An arginine stands on one of the target's strands, offering a binder both a positive charge and a long hydrocarbon stem. The site around it includes small hydrophobic side chains, a few acidic ones and loops with accessible backbone. The target is the N-terminal domain of Lon protease 4 from Sorangium cellulosum, and the binder is an 83-residue minibinder. Nothing here has been assayed: every structure and every effect on binding is a model's prediction.

Target sequence: FPLLPLRTGVLFPGTVLTLPVGRPRSVALLNAVHAGDVIGVIAQRDPKREDPRREDLHDIGTFARVVDISRVSNGYRLVIEGLDRFALSALVETEPTWRAEGTLAPEFLGDAEEARLLAASLRERAREVGPKTGTNLAEIAATSRAEPGVFADQVAGALGLPTEKEMEVLSELRVVPRLQRVAGLLAEAS

Starting binder sequence: MLAIVNIGNSKDPDFEERLKKKLPDYEVNVYEVDDEDFEERLRKVLSLPGPFLIQALGGEELEERIKKIPRSPGIKVKVYPWQ

Structure prediction before any mutation:
């Protein structure tokens, strides 16, 4: 599948990002991409790496639906919505673009009742803290109907975290530990 | 309804309306860097009592320009470099 490396930032499932795309290989990728298409999105380990290799990429990325793509002076403005996680297996470099091989990275719900209780607790805390933190947490808490794992992702995406912290959340495939981590991050932001 | 605030330089007059149609569950606001009222419009958004995560598209120069605009406490701006 087509792969878009990100210098900084993480796309979480159930969230939306708008990104400027201007590196030659990234632009070449998007020349063949249209609204409605699905691409892989993955964070780089070093934001300064111009031409990342497999070892320069994290192991977990997010499939993205292309919501909108429009030409700008230096490349593209890309709007993407996060779908499922994937585990990156290989980077297949076909000129001029990055392509990847990987598999869906399933979530592990574990104790379903514990996950629901932790998600409910996180939602209540997001309602309390949201107006104070400069984020849309209150709206997420009021309107999101996501399952516990994606709800944790939506909360994490609204916190404005550094890429390293976002990757700690994205890489945690176990839903209960993910919820616990996001609750800790929310507490630190409050 | 979630708010999306985009700061960019697309010169696409239909972008905001197109996004609103594609993302009906979101309140979409777009600010182009070249707009003559850019700083005034952005200052109004940054003064809202419910601060937002603002996604800004550009390099370090745009980040420095945005940092100089007064804002309500707790508003976070995350600037995405060219990918």
């Amino acid at each position: 599948f087509p792969l878009l490396p990100l210098r900084t930032g993480v796309l979480f499932p159930g969230t939306v990002l708008t990104l400027p795309v201007g590196r030659p290989r990234s632009v070449a990728l998007l020349n063949a991409v249209h609204a409605g298409d699905v691409i892989g999105v993955i964070a780089q380990r070093d934001p300064k790496r111009e031409d990342p290799r497999r070892e320069d990429l994290h192991d977990i990325g997010t499939f993205a639906r292309v919501v909108d793509i429009s030409r700008v002076s230096n490349g593209y403005r890309l709007v993407i919505e996060g779908l499922d996680r994937f585990a990156l297996s290989a980077l297949v470099e076909t000129e001029p673009t990055w392509r990847a091989e990987g598999t869906l990275a399933p979530e592990f719900l574990g104790d379903a009742e514990e996950a629901r209780l932790l998600a409910a607790s996180l939602r209540e805390r997001a309602r309390e803290v949201g107006p104070k933190t400069g984020t849309n947490l209150a709206e997420i808490a009021a309107t999101s109907r996501a399952e516990p794992g994606v709800f944790a992702d939506q909360v994490a995406g609204a916190l404005g975290l550094p890429t390293e912290k976002e990757m700690e959340v994205l890489s945690e495939l176990r839903v209960v530990p993910r919820l616990q981590r996001v609750a800790g991050l929310l507490a630190e932001a409050s | 309804m979630l708010a999306i605030v985009n700061i960019g330089n697309s010169k696409d007059p239909d972008f905001e309306e197109r996004l609103k149609k594609k993302l009906p569950d979101y309140e979409v606001n777009v600010y182009e860097v070249d707009d003559e009222d850019f700083e005034e419009r952005l200052r109004k958004v940054l003064s809202l009592p419910g601060p937002f995560l603002i996604q800004a598209l550009g390099g370090e120069e745009l980040e420095e320009r945005i940092k100089k605009i007064p804002r309500s406490p707790g508003i976070k701006v995350k600037v995405y470099p060219w990918q």

The arginine is the target's Arg77. The binder's first helix lies against it and the target's Val67, Asp68 and Val79, while the binder's strands cover target residues Val16 to Pro20 and its tail reaches the target's Arg7 and Gly22. Each mutant is made from the parent, meaning the best design so far.

After Lys22Leu, in the first helix, how well does this binder bind? Probably about as well as before. The lysine forms a salt bridge with the target's Asp68 and a hydrogen bond to the backbone of Val67. Leucine gives up both but rests against the same residues, which may compensate. The parent stays.

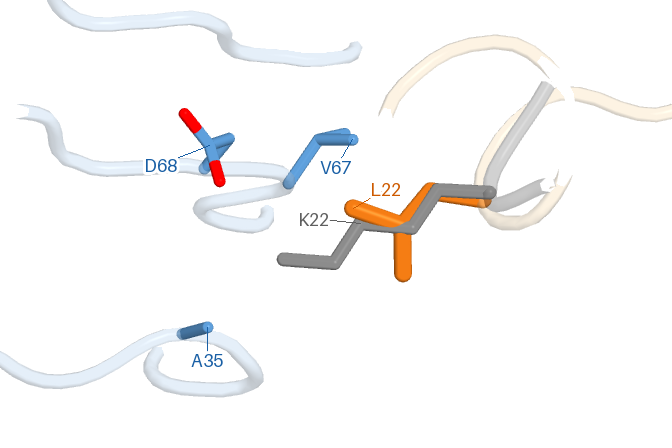
Lys22Leu, with the old side chain in gray, the new one in orange, and target residues including Val67 and Asp68 in blue. Throughout, dashed lines are the polar contacts of just the one model drawn; the discussion ignores those that don't recur across predictions.

Does Phe15Arg, in the same helix, weaken or strengthen the binder's grip? It is predicted to weaken it. The phenylalanine lies against the target's Arg77 and Val79. Arginine leaves Val79 and gains a hydrogen bond to the target's Ser70, but brings its positive charge close to Arg77. Repulsion is a plausible cause, and the mutation is dropped.

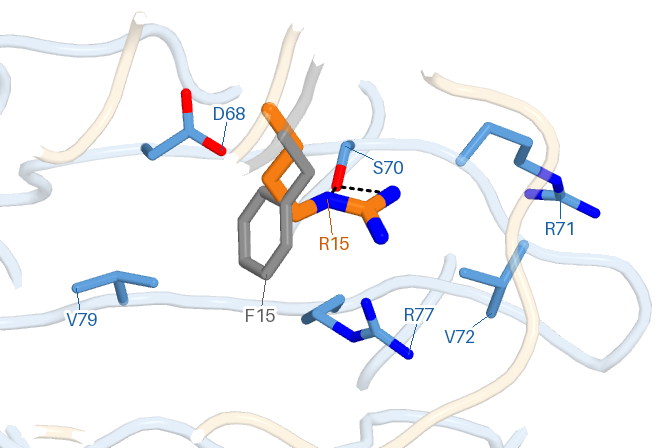
Phe15Arg among target residues including Ser70, Arg77 and Val79.

How would you characterise the impact of Leu2His, in the first strand, on the bound state? The modelled bound state is about as stable as before. Leucine touches the target's Glu139 and Ile140, whereas histidine keeps Ile140 and hydrogen-bonds to Gln154. The binder's Met1 loses its backbone hydrogen bond to Glu139, so gains and losses may cancel. The parent is retained.

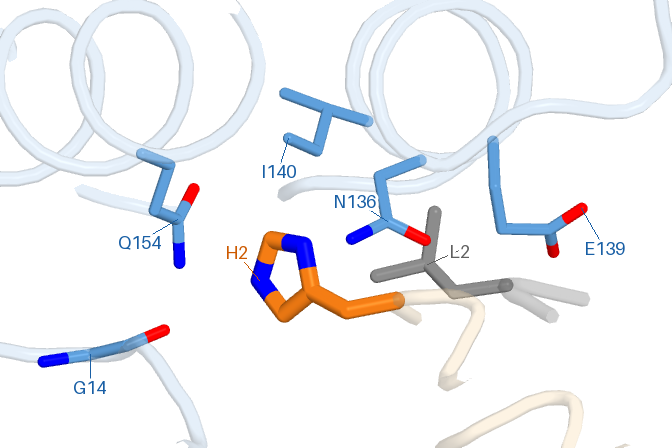
Leu2His beside the target's Glu139, Ile140 and Gln154.

If Phe52Leu, in the third strand, were the only difference from the parent, would binding remain the same? Yes, predicted binding is much the same. The ring only grazes the target's Gly134 and Thr135, and leucine settles against Thr135. There seems to be little at stake in this exchange, which is not kept.

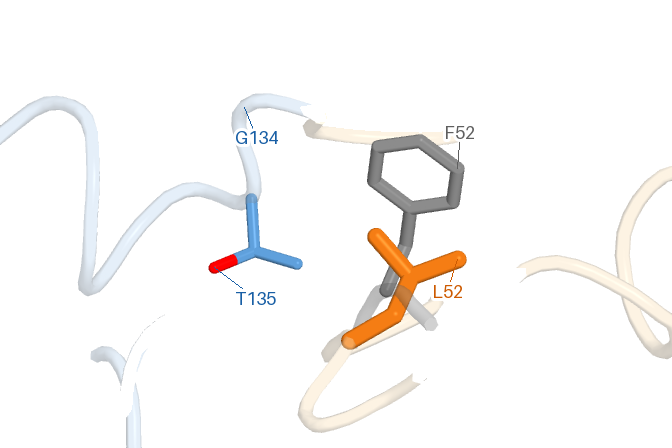
Phe52Leu next to the target's Gly134 and Thr135.

With Pro81Asp in its tail, how well does the binder bind? Probably no better or worse. Proline sits against the target's Arg7 and Thr8, and aspartate trades these contacts for a salt bridge with Arg7. Charged groups must shed water to pair, which may be why the bridge brings no net gain. Proline stays.

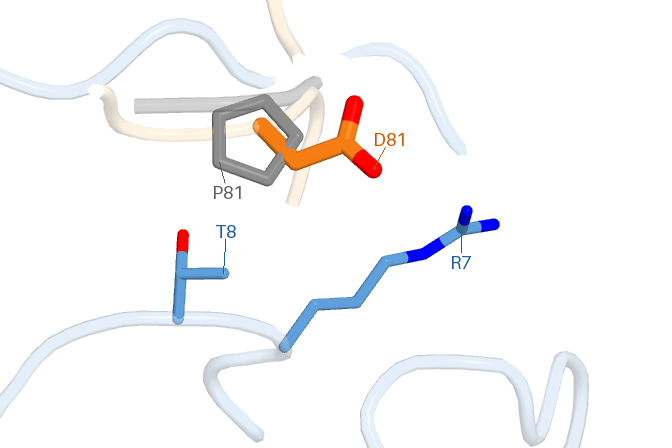
Pro81Asp with the target's Arg7 and Thr8.

Would you expect Phe15Ser to loosen or tighten the grip? Neither happens, as the predicted grip is essentially unchanged. Serine replaces the ring's contacts with a hydrogen bond to the target's Arg77. Meanwhile the binder's Arg18 gains a hydrogen bond to the target's Ser70, and the binder's Glu32 loses its salt bridge to Arg77. This mutant is not kept, but it suggests that arginine's trouble here comes more from its charge than from the missing ring.

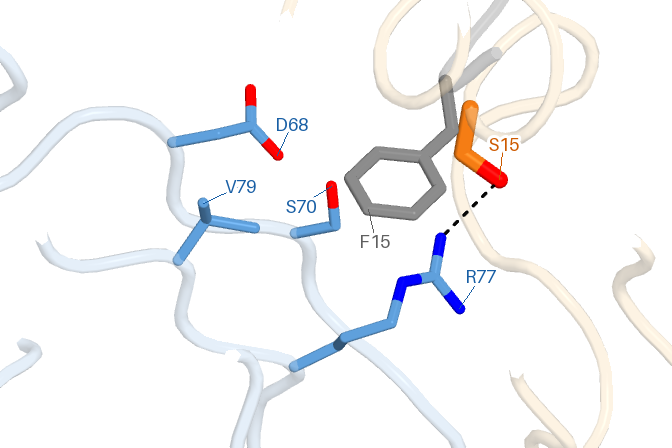
Phe15Ser near the target's Ser70, Arg77 and Val79.

What does Asn6Ile, in the first strand, do to the bound state? It is predicted to stabilise it greatly. Asparagine both touches and hydrogen-bonds to the target's Thr18, while isoleucine keeps only the packing. Threonine has a methyl group as well as a hydroxyl, so a nonpolar neighbour may suit it and cost less to bury than an amide. Isoleucine's branched shape also favors strands. This mutant becomes the parent.

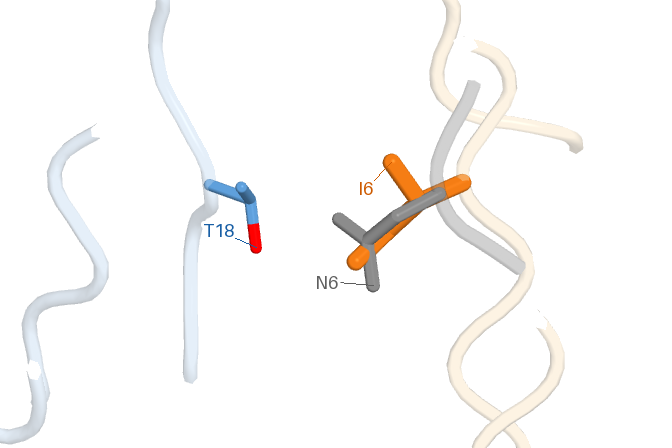
Asn6Ile facing the target's Thr18.

If Gln83Arg, at the end of the chain, were the only change to this new parent, would binding hold steady? No, it is predicted to fall sharply. Glutamine nestles among the target's Leu6, Leu19 and Val21 and hydrogen-bonds to the backbone of Arg7 and Thr8, while its own backbone pairs with Pro20, Gly22 and Arg23. The arginine cannot be placed reliably, so its contacts are unknown. It may be too long and too charged for this niche, and it is discarded.

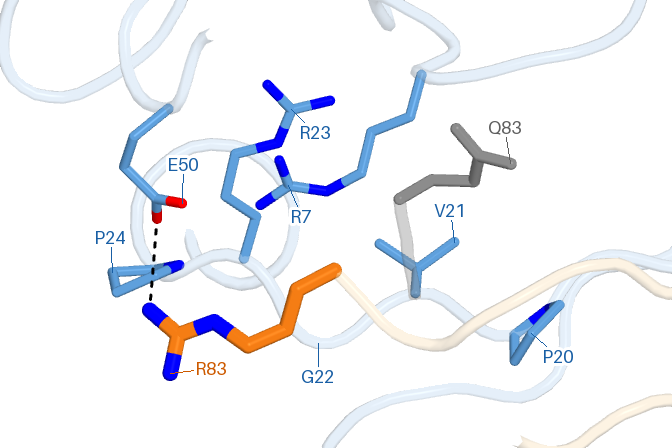
Gln83Arg with target residues including Arg7, Pro20, Val21, Gly22 and Arg23.

After Gly8Ser in the first strand and Leu53Tyr in the third, how well does the binder bind? Probably far less well. Glycine hardly reaches the target's Arg77, whereas serine hydrogen-bonds to it. Leucine lies against the target's Ala158 and Gly160, but tyrosine only skims Gly134 and Gly157. Near Arg77, the binder's Asp12 gains a salt bridge and its Arg18 brings a like charge close. This mutant alone cannot divide the blame, and both mutations are dropped.

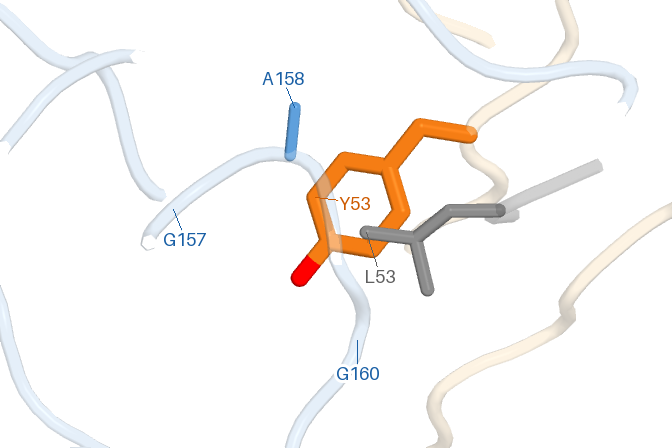
Leu53Tyr beside the target's Gly157, Ala158 and Gly160.

Does Ile69Thr, in a binder loop, weaken or strengthen the grip? Neither, according to the prediction. Isoleucine makes no lasting contact with the target, and nor does threonine, so the added polarity presumably goes unfelt at the interface. The parent is unchanged.

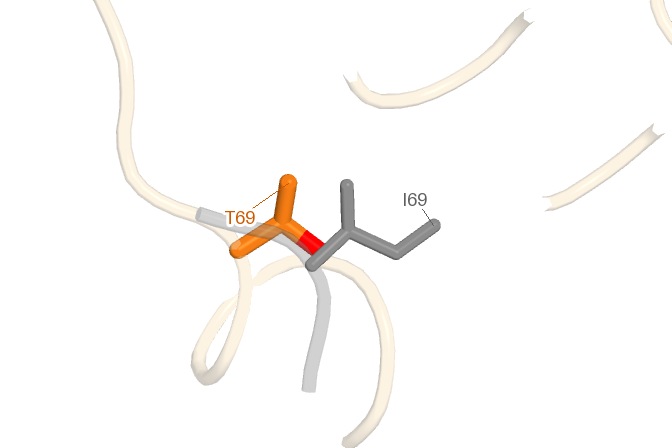
Ile69Thr, with no target residue near enough to be drawn.

How do the loop mutations Leu23Val and Pro51Val together affect the bound state? They destabilise it in the model. Leu23 meets the target's Val16 and Val67, but the shorter valine merely brushes Val67. At position 51, contact with the target's Thr133 gives way to a hydrogen bond between the backbone and that of Thr135. Lost hydrophobic contact could outweigh the new bond, although neither mutation is tested alone. Neither is kept.

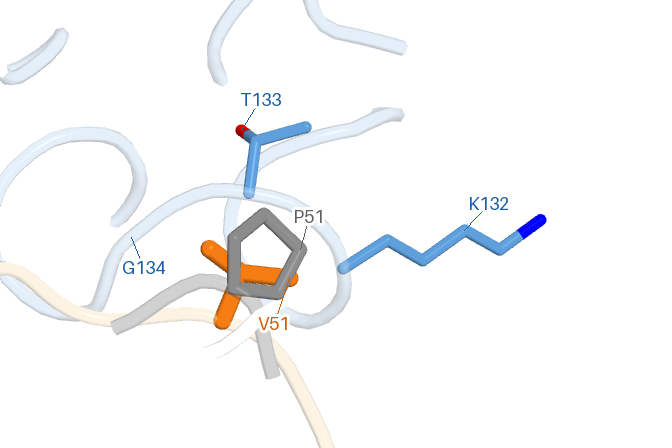
Pro51Val alongside the target's Lys132, Thr133 and Gly134.

If Lys78Leu, in the fourth strand, were the sole difference from the parent, would binding stay the same? No, it is expected to decrease. Lysine touches the target's Gly160, hydrogen-bonds to the backbone of Leu161 and forms a salt bridge with Glu166. Leucine preserves only the Gly160 contact. The charged tip appears to matter here, and lysine stays.

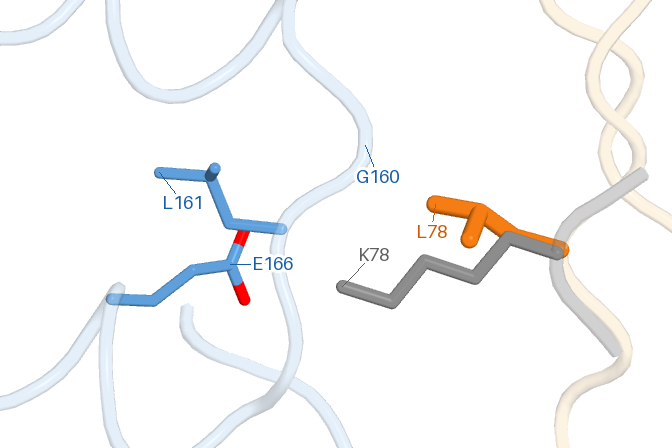
Lys78Leu with the target's Gly160, Leu161 and Glu166.

How well does the binder bind after Glu32Tyr, in the second strand? Probably less well than before. Glutamate pairs with the target's Arg77, which tyrosine scarcely contacts, and new contacts from the binder's Ser10 and Gln55 do not make up the difference. The missing salt bridge is a likely cause, though Phe15Ser loses it without penalty, so the negative charge itself or tyrosine's bulk may also count. Glutamate stays.

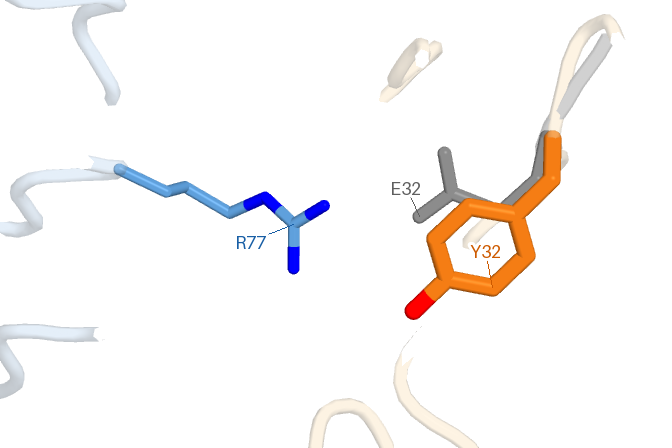
Glu32Tyr opposite the target's Arg77.

Can you tell whether Leu2Phe loosens or tightens the grip? It loosens the computed grip. In this parent, leucine touches the target's Asn136, Glu139 and Ile140. Phenylalanine leaves Asn136 and extends to Ser144 and Gln154. Since histidine is tolerated in the earlier parent, the difficulty may be a larger ring that meets polar residues without hydrogen-bonding to them. The mutation is set aside.

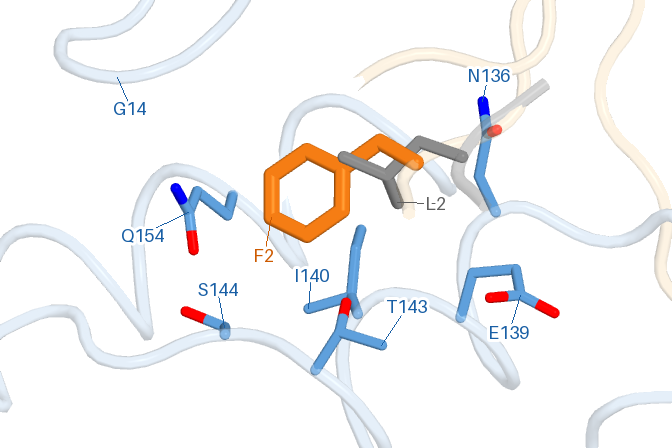
Leu2Phe among target residues including Asn136, Glu139, Ile140, Ser144 and Gln154.

How would you describe the effect of Pro81Ala on the bound state? Its predicted stability is essentially unaltered. Proline's contacts with the target's Arg7 and Thr8 give way to a hydrogen bond from the alanine backbone to Thr8, and the binder's Gln83 gains another to the same residue. As with aspartate, the ring seems dispensable, but the parent stays.

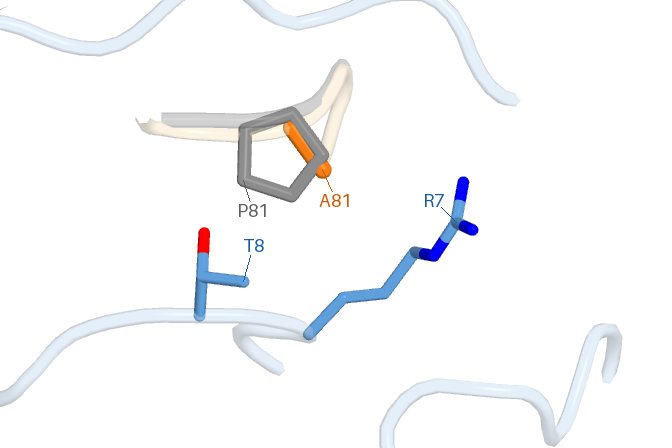
Pro81Ala next to the target's Arg7 and Thr8.

If Ala3Lys in the first strand and Phe52Met in the third were the only differences from the parent, would binding remain the same? No, it is predicted to increase. Position 3 keeps its backbone hydrogen bond to the target's Asn136. Phenylalanine rests on the target's Thr135, whereas methionine only brushes Thr133 and Gly134, and the binder's Pro51 and Leu53 now meet Gly134 and Thr135 respectively. A closer fit along this target loop may explain the gain, but neither mutation can be credited alone. Both pass into the new parent.

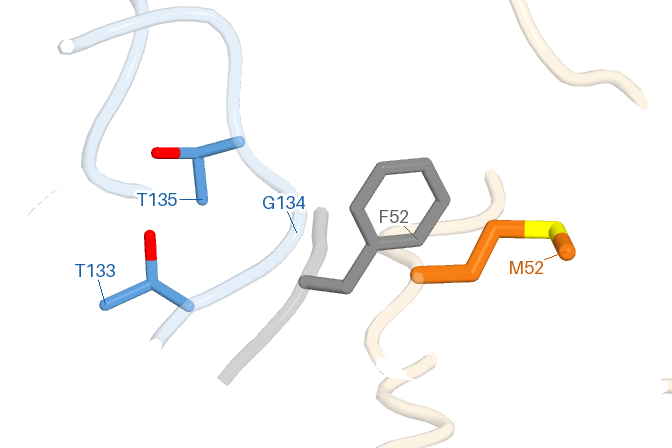
Phe52Met beside the target's Thr133, Gly134 and Thr135.

After Lys11Arg, in a loop, how well does this binder bind? Probably about as well as its parent. The positive charge is conserved and neither side chain holds a steady contact with the target, so the interface has little reason to respond. Lysine is retained.

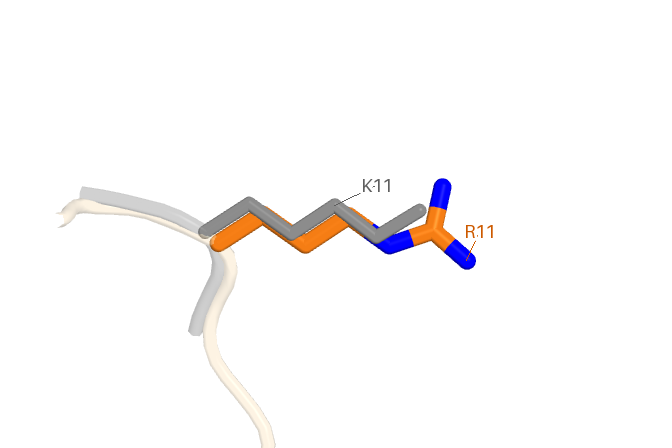
Lys11Arg, with no target residue within drawing distance.

Does Gly8Ser on its own weaken or strengthen the grip? It weakens the predicted grip. Serine again turns a glancing contact with the target's Arg77 into a hydrogen bond, while contacts shift elsewhere and the binder's Leu53 leaves the target's Thr135. These changes do not clearly explain the loss, though glycine may provide room or flexibility that serine cannot. Serine may therefore share the blame in its earlier pairing with Leu53Tyr. Glycine stays.

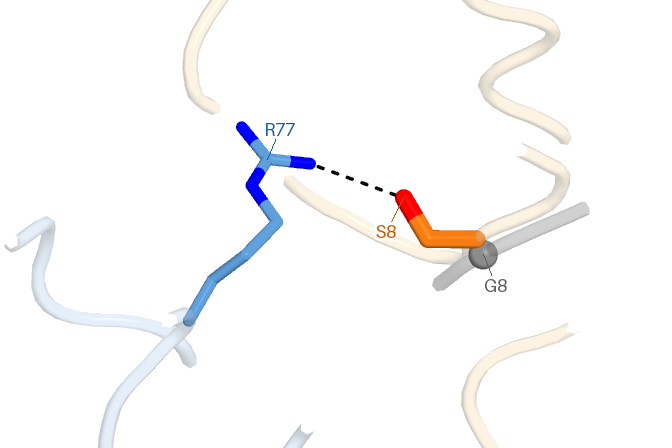
Gly8Ser near the target's Arg77.

The best design overall carries Ala3Lys, Asn6Ile and Phe52Met. It is predicted to bind far better than the starting binder, and its interface is modelled with confidence.

Final binder sequence: MLKIVIIGNSKDPDFEERLKKKLPDYEVNVYEVDDEDFEERLRKVLSLPGPMLIQALGGEELEERIKKIPRSPGIKVKVYPWQ

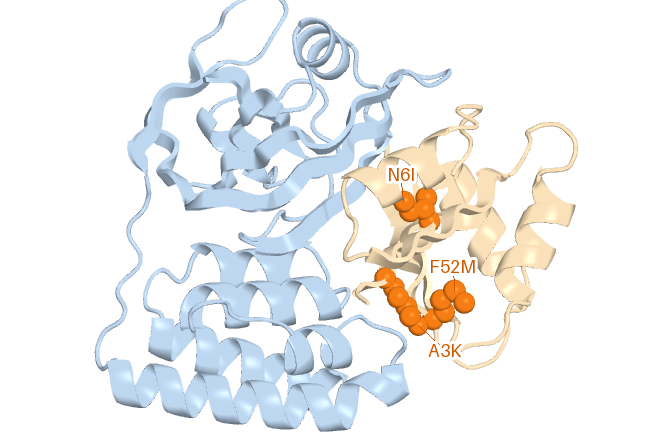
The whole final complex, with the target in pale blue, the binder in pale orange and the side chains changed by Ala3Lys, Asn6Ile and Phe52Met as orange spheres.

What, then, does this target want from a binder? The predictions most strongly favor a branched, nonpolar isoleucine at binder position 6, against the target's Thr18, and glutamine at position 83, bonded to the backbone of a target loop. They also favor complementary charges, with the binder's Lys78 facing the target's Glu166 and the binder's Glu32 facing Arg77. Lys3 and Met52 are favored as a pair, along with glycine at position 8 and a medium-sized side chain such as leucine at position 2. The binder's Leu23 and Leu53 seem worth keeping, though that evidence comes only from double mutants.

Binder positions 11, 22, 69 and 81 tolerate the replacements tried. The predictions argue against arginine at 15 or 83, phenylalanine at 2, serine at 8, tyrosine at 32 and leucine at 78. They also discourage adding hydrogen bonds for their own sake, since several mutants gain one without benefit and the largest predicted improvement gives one up.